# Editing a nanobody against Peptidase M15

Target, Peptidase M15: MFKFEERWPNFSKKELACRCGSCSVDSWENINFESLDKLQKMRIALGFAMPISSAFRCKNHKSEKSKKEPGAHGHGQGFDIACSHEQALTILECARKFGFTGVGVKQKGGGRFVHVDDMPNEPGKNRPRPHVWSY

Starting nanobody (VHH): QVQLVESGGGVVQPGRSLRLSCAASGFNDDILFMGWYRQAPGKQRELVARISTVVDYANYADSVKGRFTISRDNSKNTMYLQMNSLKPEDTAVYYCAAKEVAPDLRETLHWGQGTQVTVSS

This is the structural model for those sequences.
């Protein structure tokens, strides 16, 4: 038995929950707990804050509505980490060491983040892993 | 078994430098960072500097930024703290530490025995 605050002390249910406008904070419960464990270990190793700008996305989320099947966020395995500059580069350097094989980079303009996920290699679903992409 | 042994402490005048060393053994893949903590008499033990064991990334307490540098020699499992421009306020016992995070996310902070640093006229 564990409590959220004991297992994942550096994250909040609110930042992990779907932001579609209709979900309650309890939607955080759709997060894959093993994926969040990897994120928590990376947070501990790096020692700097990793604010989550997007994690779980339900089927009604505008980024998920048009998808044939759920993406990484829809499976609760994707995390967009608000970061830039040195911290973004440091996350990129170590993400795979913590088991994140999908990495998306948005480091141009405002709203900068790095996406990490541990989705399986599924090239037939246009989701090869390991894989890096840019937004 | 994680073992940490500090050396390099001593008595120095303000403005001088010291280099602390921490020899480490018994590490496993669950050790996520190493660091230096210090405890002045009557005060709580505080983090001074830490360095990731996964990537070359270090964090510093504000009171030591620009004066102290933490580093690792991965080939020798040794961590160093270069302490420049020492002030009387830096007087403390300095402890080497290593953070272990078990697969179930249980955290253990392993400690050395400490080495005294005294900065006085």
């Amino acid at each position: 038995m564990f409590k959220f605050e004991e297992r994942w002390p550096n994250f909040s249910k609110k930042e992990l929950a779907c932001r579609c406008g209709s979900c309650s904070v309890d939607s955080w419960e759709n997060i894959n707990f093993e994926s969040l464990d990897k994120l928590q270990k990376m947070r501990i190793a790096l020692g700097f804050a990793m604010p989550i700008s997007s994690a779980f996305r339900c089927k009604n989320h505008k980024s998920e509505k048009s998808k044939k099947e759920p993406g990484a966020h829809g499976h609760g395995q994707g995390f967009d980490i608000a970061c830039s500059h040195e911290q973004a580069l440091t996350i990129l350097e170590c993400a795979r060491k913590f088991g994140f094989t999908g990495v998306g980079v948005k480091q141009k303009g405002g709203g900068r983040f790095v996406h990490v996920d541990d989705m399986p290699n599924e090239p037939g679903k246009n989701r090869p892993r390991p894989h890096v992409w840019s937004y | 078994q994680v073992q940490l042994v500090e050396s390099g402490g001593g008595v120095v005048q303000p403005g001088r430098s010291l280099r602390l060393s921490c020899a480490a053994s018994g590490f496993n893949d669950d050790i996520l960072f190493m660091g230096w903590y210090r405890q002045a008499p009557g005060k709580q033990r505080e983090l001074v500097a830490r360095i990731s064991t996964v990537v070359d990334y270090a964090n510093y307490a504000d009171s030591v930024k620009g004066r102290f540098t933490i580093s690792r020699d991965n080939s020798k499992n040794t961590m160093y703290l270069q302490m420049n421009s020492l002030k009387p306020e830096d007087t403390a016992v300095y402890y080497c530490a290593a953070k272990e995070v078990a697969p179930d996310l249980r955290e253990t902070l392993h400690w050395g025995q400490g080495t005294q640093v005294t900065v006085s006229s």

The site is mostly helical. One target stretch presents Asp37, Gln40, Lys41, Ile44, Ala45 and Leu46, then turns into a loop at Gly47 and Phe48. Another presents Glu86, Gln87, Thr90, Glu93, Cys94, Lys97 and Phe98, while Arg7, Trp8 and Pro9 complete the patch.

All structures and binding outcomes here come from computation rather than experiment. Each step edits the running best, and numbering is sequential along each chain, not an antibody scheme.

## Around target Ile44

Step 1 is F33I, in CDR1, where the binder's Phe33 rests against target Ile44. The edit is predicted to be harmless but brings no gain, so the starting design stays. Ile33 only grazes target Ile44, Ala45 and Gly47, and binder Arg50 loses its hydrogen bonds to the target backbone. New contacts may compensate: binder Val54 reaches target Ala45, and binder Glu107 reaches target Ile44.

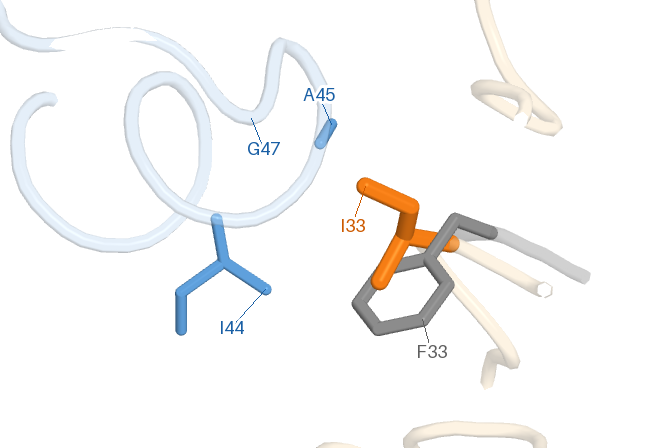
F33I beside target Ile44, Ala45 and Gly47, with the old side chain gray, the new one orange and target residues blue. In every panel, a dashed line is a polar contact in that particular model; a bond that most other predictions lack is treated as absent in the text.

Step 2, F33Y/S52A, changes the same ring along with CDR2's Ser52, which brushes target Ala45. Predicted affinity increases, and this becomes the running best. Tyr33 keeps the contact with target Ile44, and Ala52 lightly meets target Ala45 and Leu46. Binder Tyr57 also gains target Leu46, and binder Glu107 gains Ile44. A retained ring and a less polar neighbor may suit this hydrophobic patch, though neither edit can be credited alone.

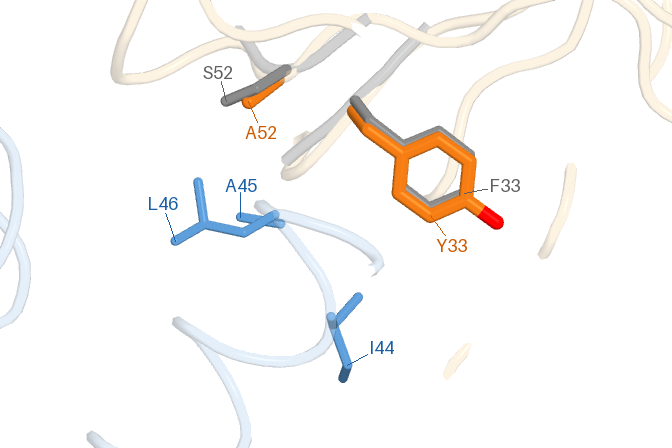
F33Y/S52A with target Ile44, Ala45 and Leu46.

In step 3, Y33L replaces the ring lying on target Ile44 with a branched aliphatic chain. It scores far below the running best and is dropped. Leu33 hardly reaches target Ile44 and Ala45, binder Leu32 loses Ile44, and binder Arg50 moves its hydrogen bonding from the backbone of target Ile44 and Ala45 to that of Gly47. The ring may help seat its neighbors in this design. However, isoleucine was tolerated in the starting design despite similar losses, so the contacts do not fully explain the drop.

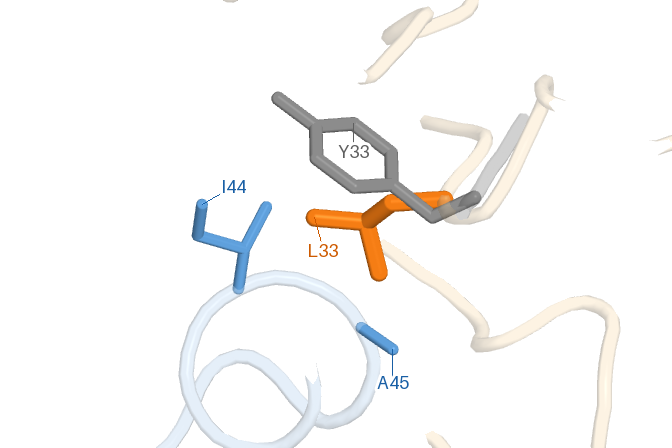
Y33L next to target Ile44 and Ala45.

Step 4 makes E107Q in CDR3, neutralizing a glutamate that leans on target Ile44. The edit is predicted to be helpful and is carried forward. Gln107 touches the same residue, so contacts alone give no reason. Plausibly, an amide costs less than a carboxylate to shield from water beside a hydrophobic side chain.

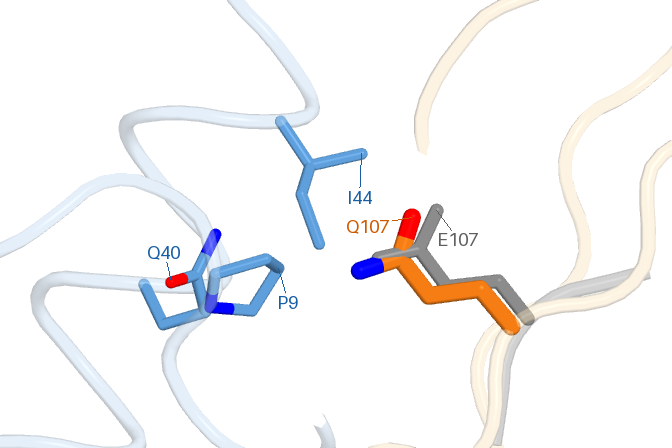
E107Q with target Pro9, Gln40 and Ile44.

## The CDR2 face and its neighbors

Step 5 is Y57W. The binder's Tyr57, in CDR2, spans both target stretches, touching Leu46, Phe48, Glu86 and Thr90. Predicted binding is weaker, and tyrosine stays. Trp57 keeps those partners, adds target Gln87 and hydrogen-bonds to the Leu46 backbone. The contacts do not account for the loss, although the bulkier ring may fit less comfortably.

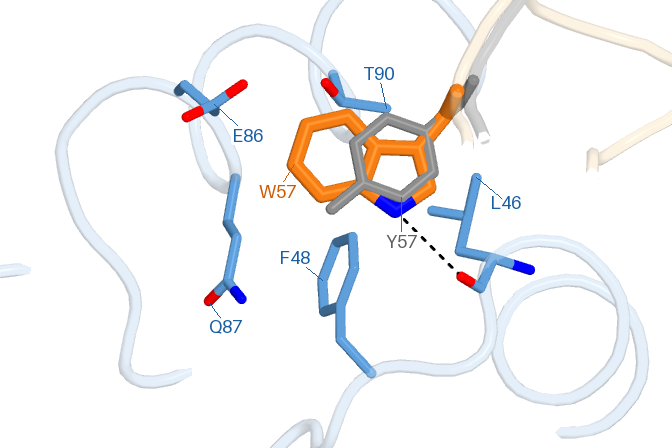
Y57W among target Leu46, Phe48, Glu86, Gln87 and Thr90.

Step 6, L32V/Y57M, swaps that tyrosine for a flexible chain and shortens CDR1's Leu32, which sits against target Lys41, Ile44 and Ala45. Predicted affinity decreases sharply, and both edits are discarded. The nanobody cannot be placed reliably, leaving no new contacts to read. Losing hydrophobic surface at two places may be responsible, but their shares are unknown.

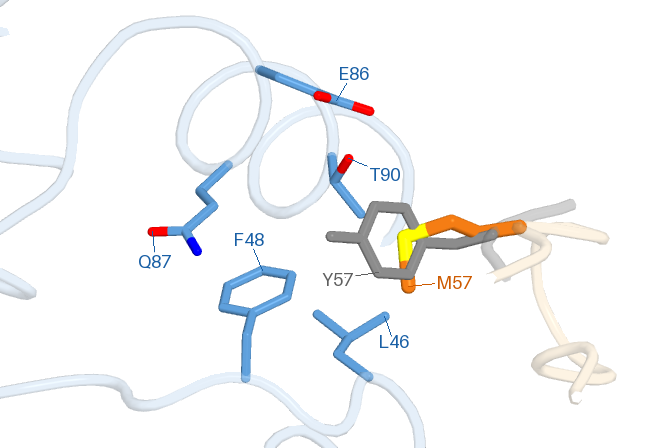
Y57M with target Leu46, Phe48, Glu86 and Thr90.

Step 7 combines two CDR2 edits, R50K/V54Y. Arg50 hydrogen-bonds to the backbone of target Ile44 and Ala45. Val54 touches target Lys97 and Phe98 and makes a backbone hydrogen bond to Lys97. The pair scores below the running best and is set aside. Lys50 merely skims target Gly47, while Tyr54 keeps both neighbors without the hydrogen bond. Lysine probably cannot match the reach and multiple donors of arginine, though either edit could cause the decline.

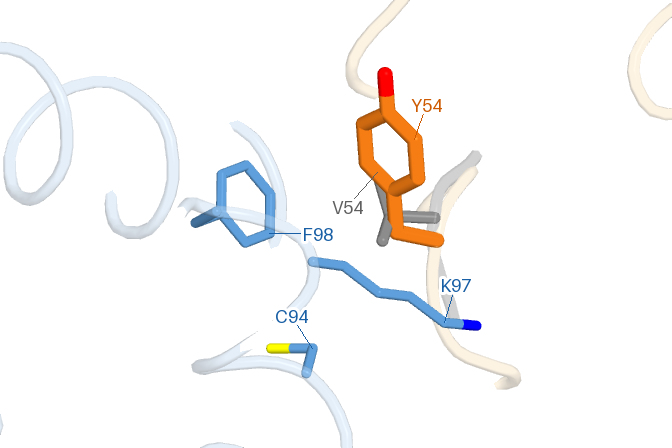
V54Y near target Cys94, Lys97 and Phe98.

Step 8, R50L/L105M, changes the same arginine together with CDR3's Leu105, which nestles among target Arg7, Asp37, Gln40 and Lys41. The combination is predicted to be very harmful and is not kept. No trustworthy arrangement of the complex emerges. A leucine side chain cannot donate Arg50's hydrogen bonds, which is a plausible cause, but the methionine is not tested separately.

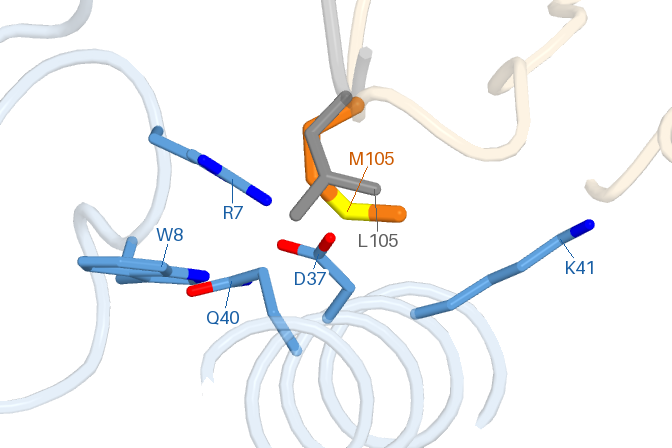
L105M among target Arg7, Trp8, Asp37, Gln40 and Lys41.

Step 9 is L32D/A52S. Binder Leu32 covers target Lys41, Ile44 and Ala45, and binder Ala52 sits at the edge of target Ala45 and Leu46. Predicted binding is much weaker, so the running best stands. The modelled placement is too uncertain to assign contacts. Since the starting design accommodates Ser52, suspicion falls on Asp32, a short, charged residue facing a largely nonpolar patch, although it is not isolated here.

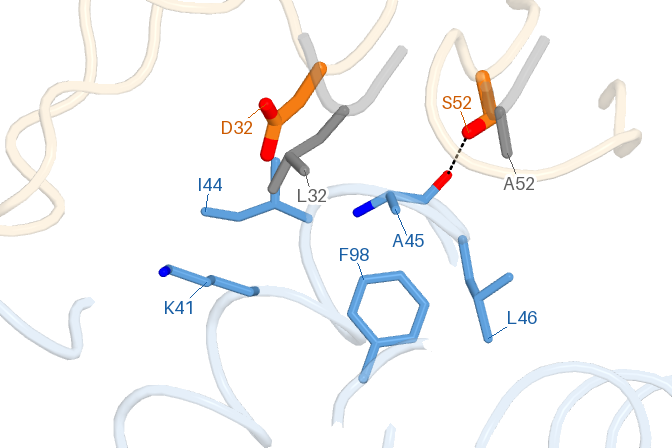
L32D/A52S with target Lys41, Ile44, Ala45, Leu46 and Phe98.

Step 10 applies V54Q to the valine beside target Lys97 and Phe98. Predicted affinity is essentially unchanged, and valine is retained. Gln54 no longer lies against Lys97, but it preserves the backbone hydrogen bond and the Phe98 contact. A bond made through the backbone need not depend on a particular side chain, which may explain the tolerance.

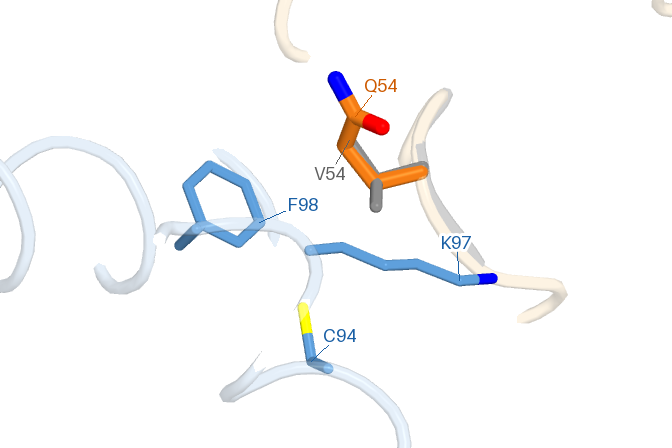
V54Q beside target Cys94, Lys97 and Phe98.

## The patches at target Phe48 and Lys41

Step 11, Y33F/Y57L, removes the hydroxyl from the ring on target Ile44 and replaces the ring touching target Leu46, Phe48, Glu86 and Thr90. The result scores far below the running best and is dropped. Phe33 still meets Ile44, but Leu57 holds only Thr90. Binder Val54 also loses its hydrogen bond to target Lys97, and binder Val55 loses target Glu93. The losses cluster in CDR2, suggesting that leucine supports this loop poorly.

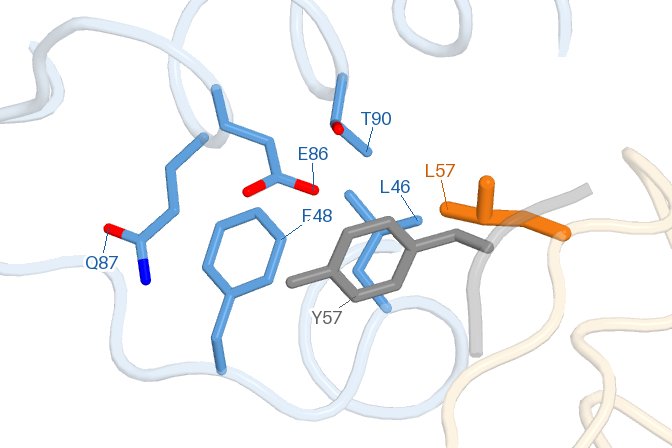
Y57L with target Leu46, Phe48, Glu86 and Thr90.

Step 12 is L105D alone, at the leucine surrounded by target Arg7, Asp37, Gln40 and Lys41. Predicted affinity decreases steeply, so leucine stays. Asp105 forms a salt bridge with Lys41 but sits close to the negative Asp37, and binder Gln107 loses target Ile44. Repulsion and lost packing probably outweigh the new ion pair. Charged side chains have carbon-rich stems, so a polar-looking patch can still favor leucine.

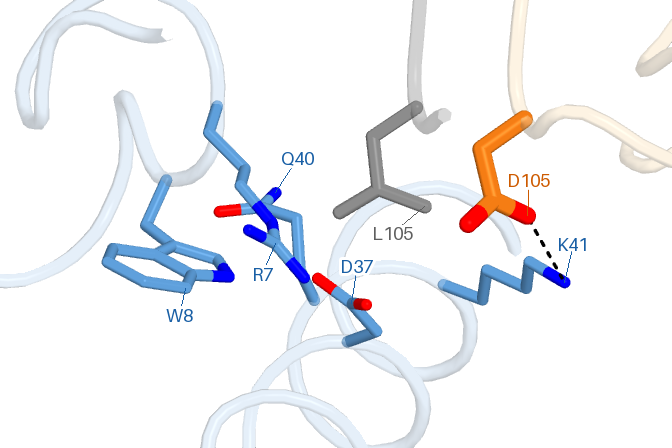
L105D among target Arg7, Trp8, Asp37, Gln40 and Lys41.

Step 13, Y33F/Y57K, revisits the binder tyrosines, one on target Ile44 and the other spanning target Leu46, Phe48, Glu86 and Thr90. The pair is predicted to be strongly harmful, and neither edit is kept. Phe33 maintains its contact, while Lys57 trades the ring's packing for a salt bridge with Glu86. Binder Asp30 pairs with target Lys41, and binder Gln107 leaves target Ile44. Exposed salt bridges appear to be a poor substitute for a broad ring contact, though the missing hydroxyl at position 33 may contribute.

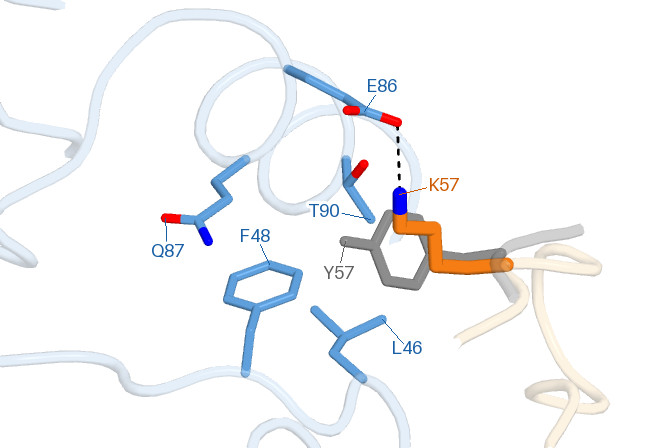
Y57K near target Leu46, Phe48, Glu86 and Thr90.

Step 14 is M34V/A102G. CDR1's Met34 has no consistent target contact, and CDR3's Ala102 just brushes target Lys41. Predicted binding is stronger, making this the running best. Val34 likewise has no regular partner, Gly102 remains marginal to Lys41, and binder Val54 stops resting on target Lys97. These contacts do not explain the gain. Either edit might act indirectly, through internal packing or loop shape.

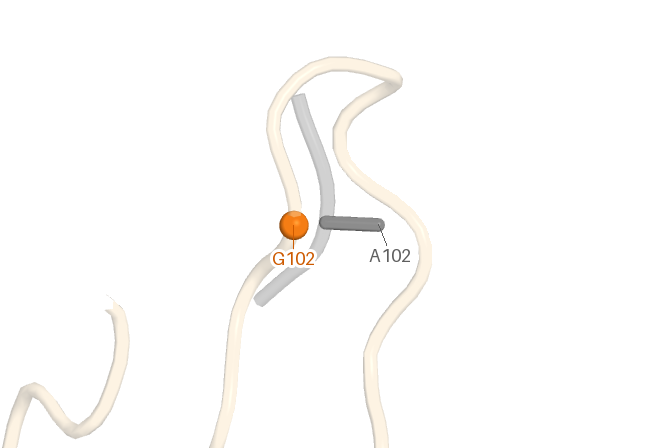
A102G, with no target residue close enough to be drawn.

Step 15 makes Y57N/V101Y. Binder Tyr57 now touches target Phe48, Glu86 and Thr90, while CDR3's Val101 lies on target Lys41 and Ile44. The variant scores far below the running best and is discarded. Asn57 touches target Leu46 and Thr90 and hydrogen-bonds to the Leu46 backbone. Tyr101 contacts target Gln40, Lys41 and Ile44 and bonds to the Arg7 backbone, but binder Leu105 loses target Asp37, Gln40 and Lys41. The larger residue may crowd Leu105 out, while the smaller one leaves Phe48 uncovered.

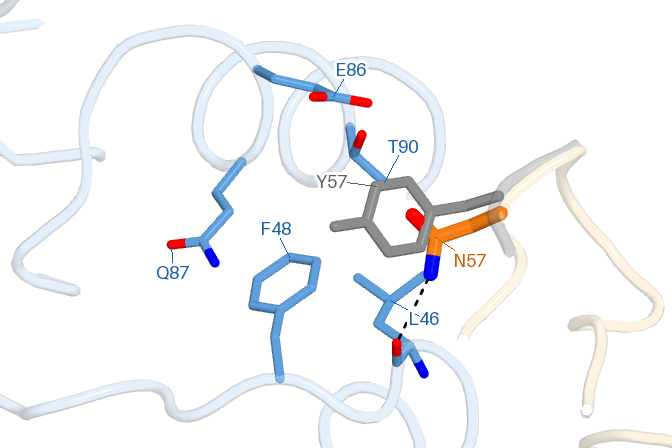
Y57N with target Leu46, Phe48, Glu86 and Thr90.

## The whole interface

The overall best carries F33Y/M34V/S52A/A102G/E107Q. It scores far above the starting design, and its interface is predicted with confidence.

Final sequence: QVQLVESGGGVVQPGRSLRLSCAASGFNDDILYVGWYRQAPGKQRELVARIATVVDYANYADSVKGRFTISRDNSKNTMYLQMNSLKPEDTAVYYCAAKEVGPDLRQTLHWGQGTQVTVSS

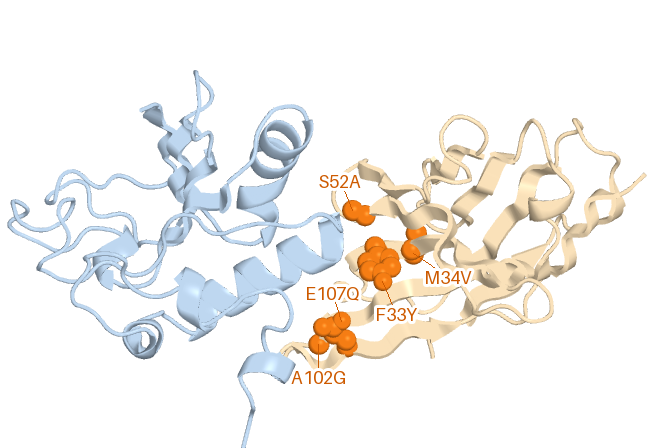
The final complex, with the target pale blue, the binder pale orange and side chains that differ from the start as orange spheres.

The predictions favor uncharged cover over target Ile44, supplied by binder Leu32, Tyr33, Val101 and Gln107. The preference for glutamine over glutamate at 107 is shown by a single edit, whereas Tyr33 with Ala52, and Val34 with Gly102, are supported as gains only in pairs.

Around that center, they favor binder Arg50 donating hydrogen bonds to the backbone of target Ile44 and Ala45, Tyr57 spanning target Phe48, Glu86 and Thr90, and Leu105 filling the space by target Asp37 and Lys41. Binder position 54 accepts glutamine as well as valine.

They argue against leucine at 33, tryptophan at 57 and aspartate at 105. With less certainty, because the edits come in pairs, they also discourage shortening or charging Leu32, replacing Arg50, removing the ring at 57 and enlarging Val101. At this site, a new salt bridge or hydrogen bond is not predicted to repay the loss of well-fitted packing.